# Editing a minibinder against 6-carboxy-5,6,7,8-tetrahydropterin synthase

The target is 6-carboxy-5,6,7,8-tetrahydropterin synthase.

Target sequence: MHWKISKEFEFCYGHRVWSQTLDAEFSLDSCLKCRHLHGHQGKILVYLEAHELKDGMVTDFKHLNWFKQFIDDVLDHKFILDLNDPLFSTLLPKIEKSELIKFDENFYLVDLTKFKDEENHIKELYEGYVIVDFVPTSENLSAWFLKIVQKKMDKLNIKVSHVEFLETPKSKSTFYA

Starting binder sequence: MTLDEIMKKYPNHVLVSMQMTKEYDRYILYDKDTYDGTIVIVIFDKKGKVKKIIIEKASDEDN

Modelled complex:
């Protein structure tokens, strides 16, 4: 017998699922819509677990405050773009992939020092991207979120069960520790 | 103090936001270590000199 607790995190993001190539050739029009630039109000649920309670708790929810800050500061209102998306150079023509700065959570941001003389709306455009090295499907995003949370929680000796990611209110991906 | 001097002081930080207003410019720098790193916010006057540096930690302490 054991306990689970969960905390919910919301953010808005844009993306495209460019790898749906396939039978786009077939005329399955719903698949083609995922290839458009589009967005969601996403929801992440992080599940923590324990076989024994400490002070009546699995853990203190404050240990997820970092993840709330990460979601709010890095991801919210951003476009998540695959480094290997064929549209990369079309969407971001002023930056080469080799100039991207890799962060520890396996994502990349644009270093805006190269843009200090650009018009403000250009700077705003480039700061609005979070670049990843995977196709940003709900499945891959859920796995990425689990890995981020797991790395931090392991340092705190807190057991992570799984992550649920709702790309829409009716569609959910789950990734287990 | 200039942006170049700030970047030397925070060599593991990346300039990720530049907000220009009529009165000041607000730059945001992220540490590449998002677990234990800091967010450095620099306020420049319109002459390009630092007016204020705010250091926030995105760890267990609330911002």
């Amino acid at each position: 017998m054991h306990w689970k607790i969960s905390k919910e995190f919301e953010f808005c993001y844009g993306h495209r699922v460019w790898s749906q190539t396939l039978d786009a050739e077939f005329s399955l029009d719903s698949c083609l819509k995922c290839r458009h630039l589009h967005g969601h109000q996403g929801k992440i649920l992080v599940y923590l677990e324990a076989h024994e309670l400490k002070d009546g708790m699995v853990t203190d929810f404050k240990h997820l405050n970092w993840f709330k800050q990460f979601i709010d500061d890095v991801l919210d209102h951003k476009f998540i773009l695959d480094l290997n998306d064929p549209l990369f150079s079309t969407l971001l023509p002023k930056i080469e992939k080799s100039e991207l700065i890799k962060f520890d959570e396996n994502f990349y941001l644009v270093d805006l020092t190269k843009f200090k003389d650009e018009e403000n709306h250009i700077k705003e455009l480039y700061e609005g991207y979070v670049i990843v090295d995977f196709v940003p499907t709900s499945e891959n995003l859920s796995a990425w979120f689990l890995k981020i949370v797991q790395k931090k929680m392991d340092k705190l000796n807190i057991k992570v069960s799984h992550v649920e990611f709702l790309e829409t209110p009716k569609s959910k991906s789950t990734f287990y520790a | 103090m200039t942006l170049d001097e700030i970047m030397k002081k925070y060599p593991n930080h990346v300039l990720v936001s530049m907000q220009m207003t009529k009165e000041y410019d607000r730059y945001i720098l992220y540490d590449k270590d998002t677990y234990d790193g800091t967010i450095v916010i620099v306020i420049f006057d319109k002459k390009g000199k630092v007016k204020k540096i705010i250091i926030e930690k995105a760890s267990d302490e609330d911002n």

All structures and changes in binding described here are computed predictions, not measurements.

## Mutant 1: T34V

Problem: What happens when the binder's loop residue Thr34 becomes valine, similar in shape but nonpolar?

Solution: T34V is predicted to be neutral, so the starting design stays. Thr34 lies against the target's Phe103 and Glu105, hydrogen-bonding to Glu105 and, through its backbone, to Trp66. Valine only grazes the target's Phe70 and Phe107, which suggests that threonine's bonds are dispensable here.

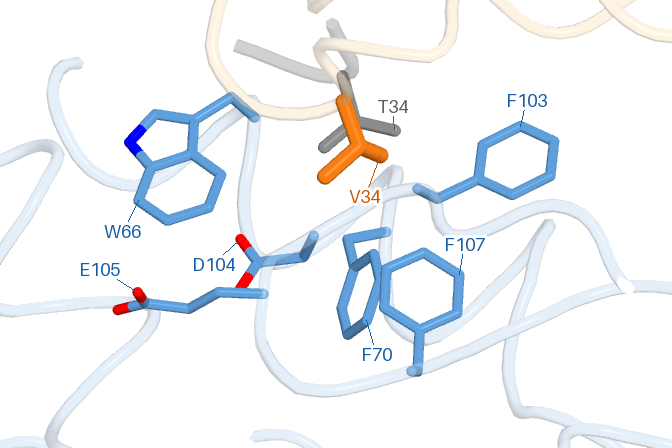
T34V is shown with the old side chain gray, the new one orange and target residues blue, including Trp66, Phe103 and Glu105. In every panel, a dashed line is a polar contact in that particular model; the discussion ignores those that don't recur across predictions.

## Mutant 2: M18E

Problem: How does glutamate fare in place of Met18, on the binder's first strand?

Solution: M18E is predicted to be deleterious and is dropped. Methionine nestles against the target's Leu112, Lys116 and Lys123. Glutamate forms a salt bridge with Lys123 and keeps the backbone hydrogen bond to the target's Glu127, but loses Leu112 and Lys116. The charge pair probably fails to repay the cost of putting a carboxylate in a partly nonpolar site.

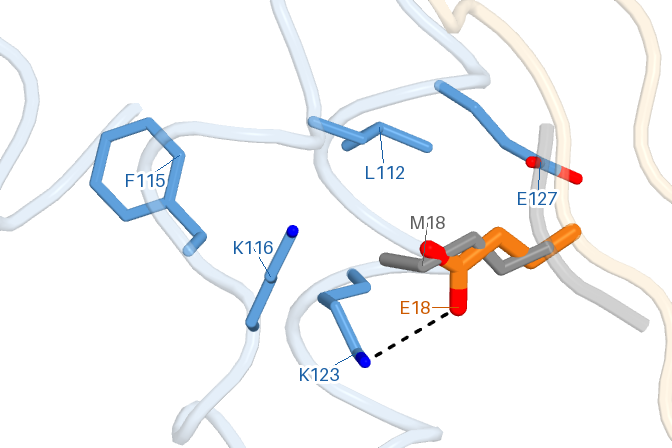
M18E appears beside the target's Leu112, Lys116, Lys123 and Glu127.

## Mutant 3: M18H

Problem: What if the binder's Met18 becomes histidine?

Solution: The prediction for M18H is neutral, and methionine stays. Histidine trades methionine's contacts for a hydrogen bond to the target's Lys123. Being mostly uncharged, it may be easier than glutamate to accommodate here.

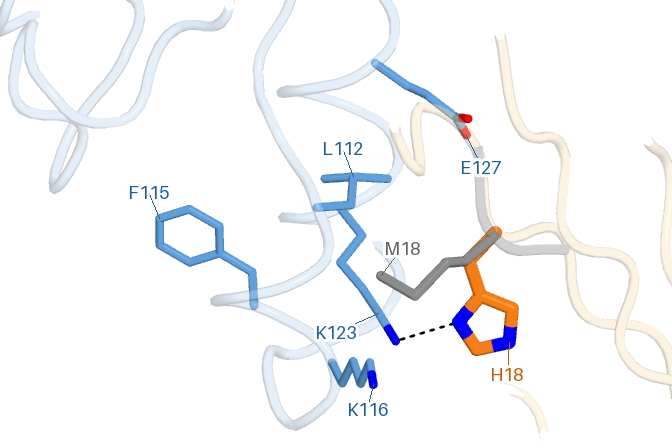
M18H is drawn with the target's Leu112, Phe115, Lys116 and Lys123.

## Mutant 4: D33G

Problem: What follows from replacing Asp33, in the binder's loop, with glycine?

Solution: D33G is predicted to be beneficial and gives the best design so far. Asp33 sits near the target's Asp104, another negative charge. Glycine removes that pairing and takes over the backbone-to-backbone hydrogen bond with Asp104 from the binder's Lys32. Nearby, the binder's Tyr35 gains contact with the target's Gln69. Relief of repulsion is a likely reason, perhaps helped by glycine's backbone freedom.

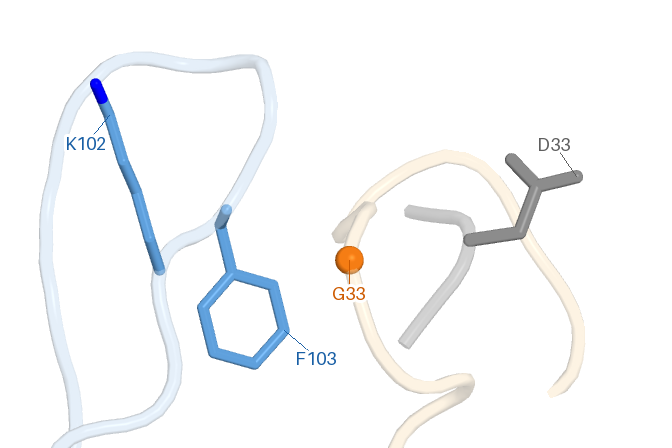
D33G is shown near the target's Lys102 and Phe103, with the old binder overlaid on the new pose.

## Mutant 5: S59G

Problem: With D33G in place, what does glycine do at Ser59, near the binder's C-terminus?

Solution: Predicted to be beneficial, S59G is carried forward. Serine only brushes the target's Trp66 and Lys152, whereas the glycine backbone hydrogen-bonds to the target's Gln69. The binder's Asp36 also gains a hydrogen bond and packing with Trp66. A more pliable backbone may let the tail settle against this target helix.

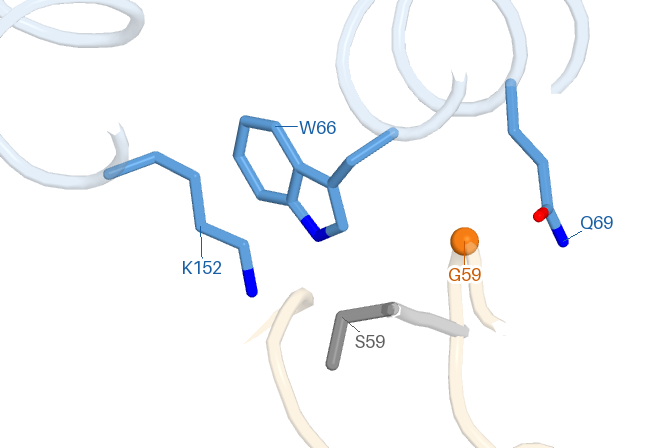
S59G appears with the target's Trp66, Gln69 and Lys152.

## Mutant 6: D36F

Problem: How does the design respond when the binder's loop residue Asp36 becomes phenylalanine?

Solution: D36F is predicted to be beneficial, making D33G+D36F+S59G the best design so far. Aspartate forms salt bridges with the target's Lys152 and Lys155 and a hydrogen bond to Trp66. Phenylalanine gives these up and rests against the target's Trp66, Phe70, Glu105 and Lys152, while the binder's Tyr35 gains the target's Phe107. Covering this aromatic patch seems to be worth more than the charge pairs.

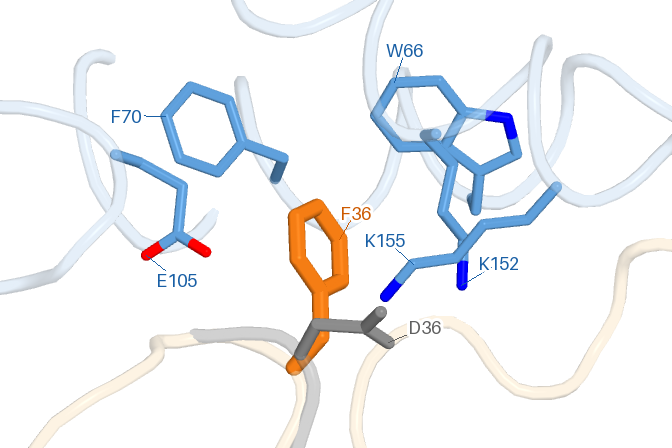
D36F is shown among the target's Trp66, Phe70, Glu105, Lys152 and Lys155.

## Mutant 7: G59F

Problem: What does phenylalanine do in place of the binder's Gly59?

Solution: G59F is predicted to be deleterious, so glycine remains. The ring meets the target's Asn65 and Trp66, but the backbone hydrogen bond to Gln69 disappears, and the binder's Tyr35 loses the target's Phe107. Since glycine outranks both serine and phenylalanine, backbone geometry probably matters more here than side-chain surface.

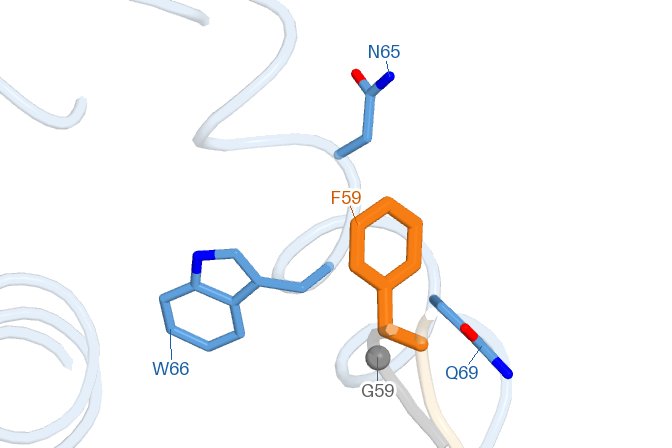
G59F is drawn beside the target's Asn65, Trp66 and Gln69.

## Mutant 8: G33D

Problem: Now that D36F+S59G are present, what happens if binder position 33 returns to aspartate?

Solution: G33D is predicted to be strongly deleterious and is discarded. The backbone hydrogen bond to the target's Asp104 survives, so that bond alone cannot explain glycine's advantage. Farther away, the binder's Val14 and Met18 lose the target's Asp111 and Phe115, respectively. Renewed repulsion or loop strain would fit both comparisons at this position.

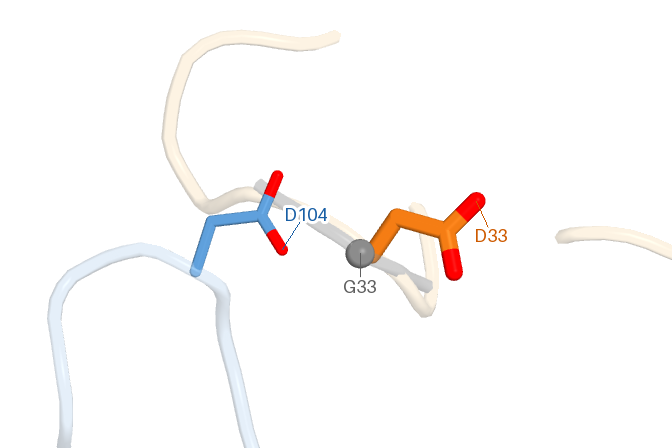
G33D appears next to the target's Asp104.

## Mutant 9: D60E

Problem: Does lengthening Asp60 to glutamate in the binder's tail matter?

Solution: D60E comes out neutral in the prediction and is not kept. Either acid makes only glancing contact with the target's Gln69, so the extra length apparently has little to act on.

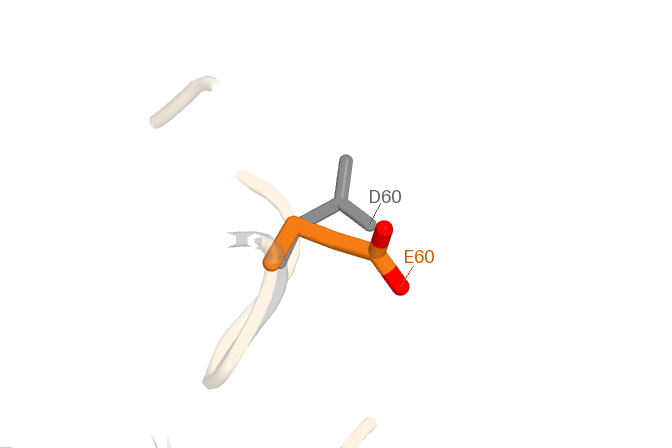
D60E is shown with no target residue near enough to draw.

## Mutant 10: K32I

Problem: What is the effect of isoleucine at the binder's loop residue Lys32?

Solution: K32I is predicted to be deleterious, and lysine stays. Lysine skims the target's Ile101, while isoleucine has no lasting target contact. The binder's Met18 and Phe36 lose the target's Phe115 and Lys152, respectively. The cost may be indirect, with a branched side chain reshaping the loop.

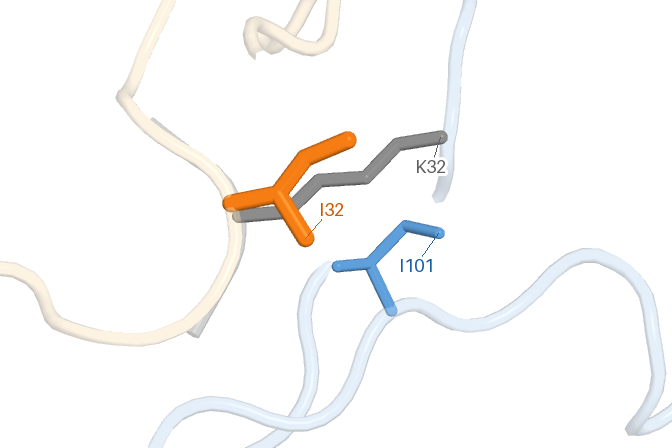
K32I is drawn with the target's Ile101.

## Mutant 11: T34Y

Problem: How does tyrosine fare in place of the binder's Thr34?

Solution: A strongly deleterious effect is predicted for T34Y, which is dropped. Threonine touches the target's Asp104 and hydrogen-bonds to Glu105, whereas tyrosine leans on Lys155. The binder shifts, and its Leu15 and Ser17 lose their hydrogen bonds to the target's Leu112 and Glu127. Since valine is tolerated in the starting design, bulk is the likelier culprit than loss of the Glu105 bond.

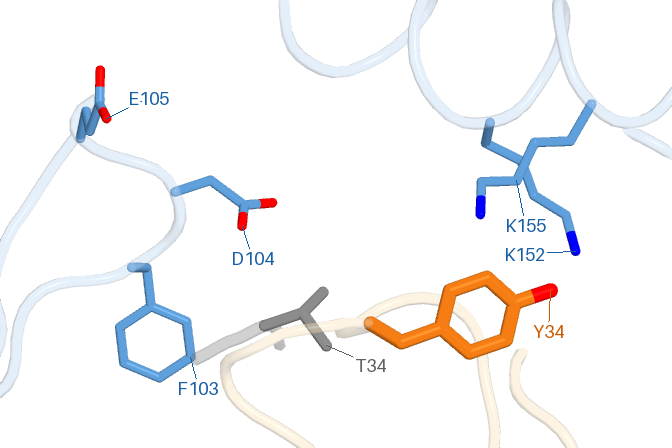
T34Y appears with the target's Asp104, Glu105 and Lys155.

## Mutant 12: F36K

Problem: What happens when the binder's Phe36 becomes lysine?

Solution: F36K is predicted to be strongly deleterious, so phenylalanine remains. Lysine loses the target's Phe70 and Glu105 and hardly reaches Trp66 and Lys152. The binder's Gly59 also loses its bond to the target's Gln69. Leaving the aromatic patch uncovered probably hurts, and a positive charge near Lys152 may add to the cost.

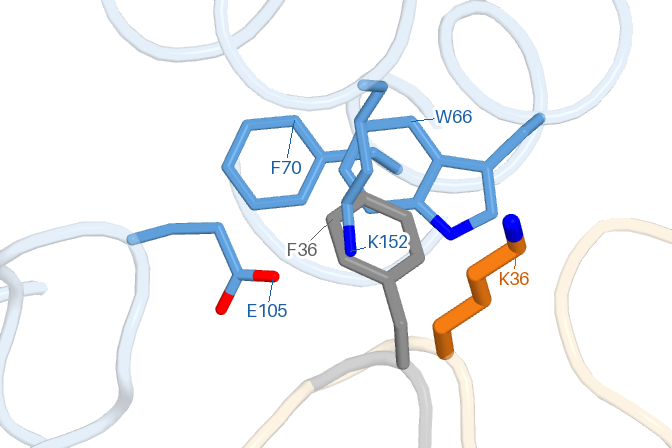
F36K is shown among the target's Trp66, Phe70, Glu105 and Lys152.

## Mutant 13: D31Y

Problem: What does tyrosine do at Asp31, on the binder's second strand?

Solution: Predicted to be deleterious, D31Y is set aside. Both residues merely graze the target's Phe103, so the local contacts do not explain the result. Elsewhere, the binder's Met18, Met20 and Phe36 lose the target's Phe115, Asn120 and Phe70, respectively, hinting at a less snug overall fit.

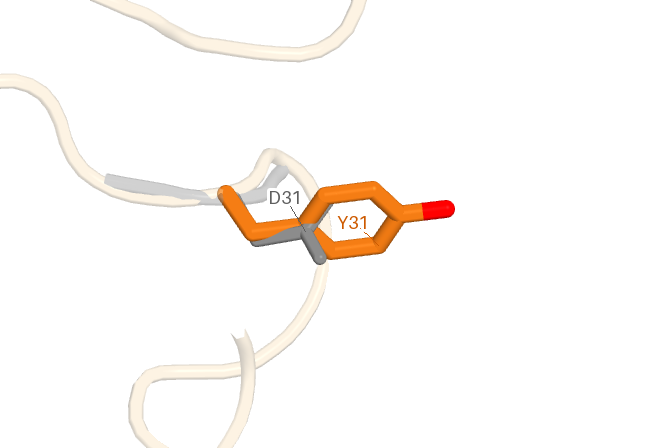
D31Y is shown with no target residue within drawing range.

## Mutant 14: S17K

Problem: How does lysine compare with Ser17 on the binder's first strand?

Solution: S17K is predicted to be deleterious, and serine stays. Serine hydrogen-bonds to the target's Glu127, while lysine lies against it without forming a salt bridge. The binder's Met18 and Met20 also lose the target's Phe115 and Asn120. A short, well-placed hydroxyl seems to suit this spot better than a long chain of opposite charge.

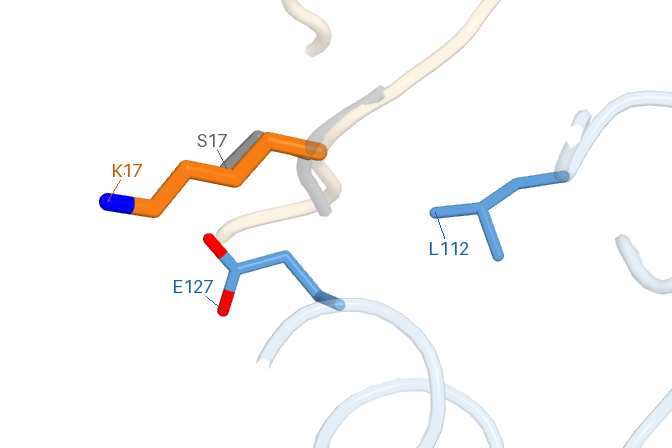
S17K is drawn beside the target's Leu112 and Glu127.

## Mutant 15: I41T

Problem: What follows from changing Ile41, on the binder's third strand, to threonine?

Solution: I41T is predicted to be neutral and is not carried forward. Neither residue makes persistent contact with the target, which probably explains the indifference.

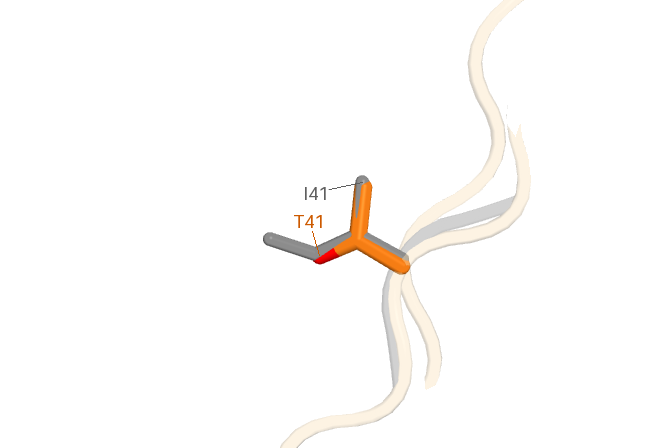
I41T appears without target residues, as none lies close enough.

## Mutant 16: F36M

Problem: What if the binder's Phe36 becomes methionine, which is nonpolar and flexible?

Solution: The prediction for F36M is deleterious, and it is dropped. Methionine keeps the target's Trp66 but loses Phe70, Glu105 and Lys152. The penalty is smaller than with lysine, suggesting that nonpolar character helps but a broad ring covers the patch best.

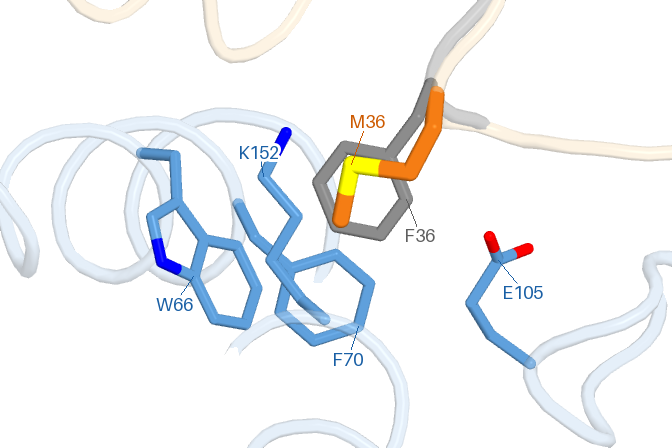
F36M is shown with the target's Trp66, Phe70, Glu105 and Lys152.

## Mutant 17: Y30W

Problem: How does tryptophan fare at Tyr30, on the binder's second strand?

Solution: Y30W is predicted to be strongly deleterious, so tyrosine remains. Tyrosine rests on the target's Phe103 and Leu109. Tryptophan instead meets the target's Gln69, Phe70, Asp73 and Val74, hydrogen-bonding to Asp73. As with T34Y, the binder moves, and its first strand loses hydrogen bonds to the target's Leu112 and Glu127. The larger ring apparently finds new partners at the expense of the wider interface.

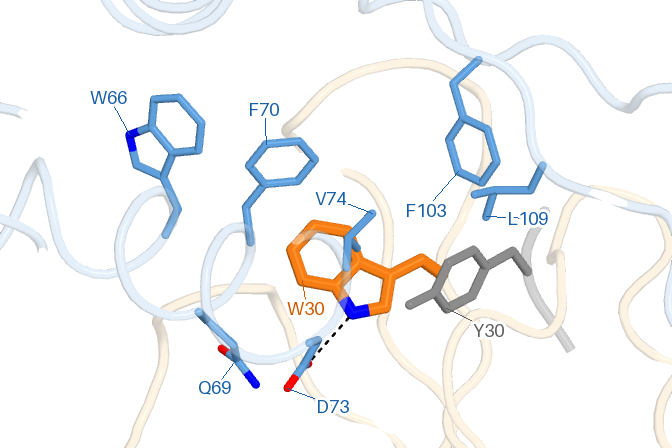
Y30W is drawn with the target's Gln69, Phe70, Asp73, Val74, Phe103 and Leu109.

## Mutant 18: T34E

Problem: What does glutamate do in place of the binder's Thr34?

Solution: T34E is predicted to be neutral and is not kept. Glutamate loses the hydrogen bond to the target's Glu105 and only brushes Phe103 and Asp104. The binder's Glu56 and Asn63 gain hydrogen bonds to the target's Gln69, which may compensate. As with valine, the Glu105 bond looks dispensable.

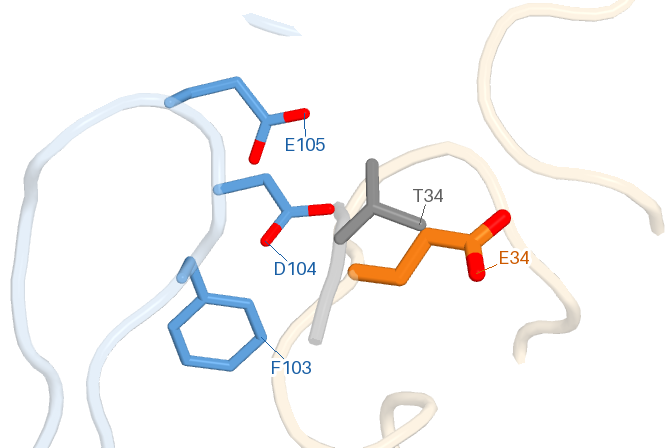
T34E appears beside the target's Phe103, Asp104 and Glu105.

## D33G+D36F+S59G

The best design overall carries D33G+D36F+S59G, a combination predicted to be strongly beneficial relative to the start.

Final binder sequence: MTLDEIMKKYPNHVLVSMQMTKEYDRYILYDKGTYFGTIVIVIFDKKGKVKKIIIEKAGDEDN

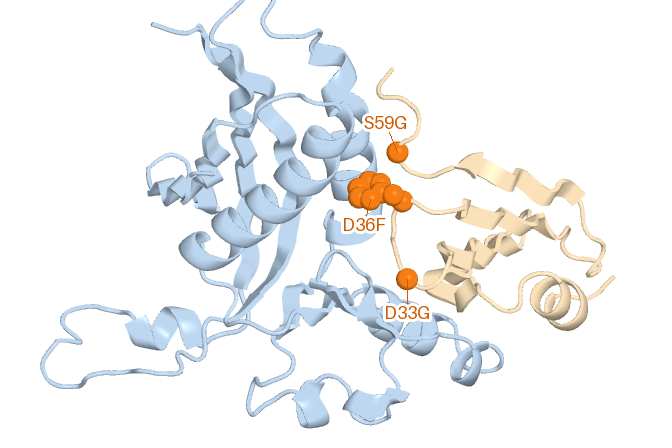
The whole final complex is shown with the target pale blue, the binder pale orange and the side chains that differ from the start as orange spheres.

The predictions favor a binder whose first strand stays seated on the target. The binder's Leu15 pairs backbones with the target's Leu112, flanked by nonpolar Val14 and Val16, and its small, polar Ser17 bonds to the target's Glu127. Binder position 18 does better with methionine or histidine than with glutamate.

They also favor well-fitted aromatic rings. The binder's Tyr30 lies on the target's Phe103 and Leu109, its Tyr35 on Phe70, Asp73, Val74 and Phe107, and its Phe36 on Trp66 and Phe70. Glycine is preferred at binder positions 33 and 59, where the backbone bonds to the target's Asp104 and Gln69.

On the binder, the predictions argue most strongly against aspartate at 33, lysine at 36, and the extra bulk of tryptophan at 30 or tyrosine at 34, either of which shifts the pose. Asp31 and Lys32 outrank their tested replacements despite scant target contact, while positions 34, 41 and 60 tolerate the modest changes tried.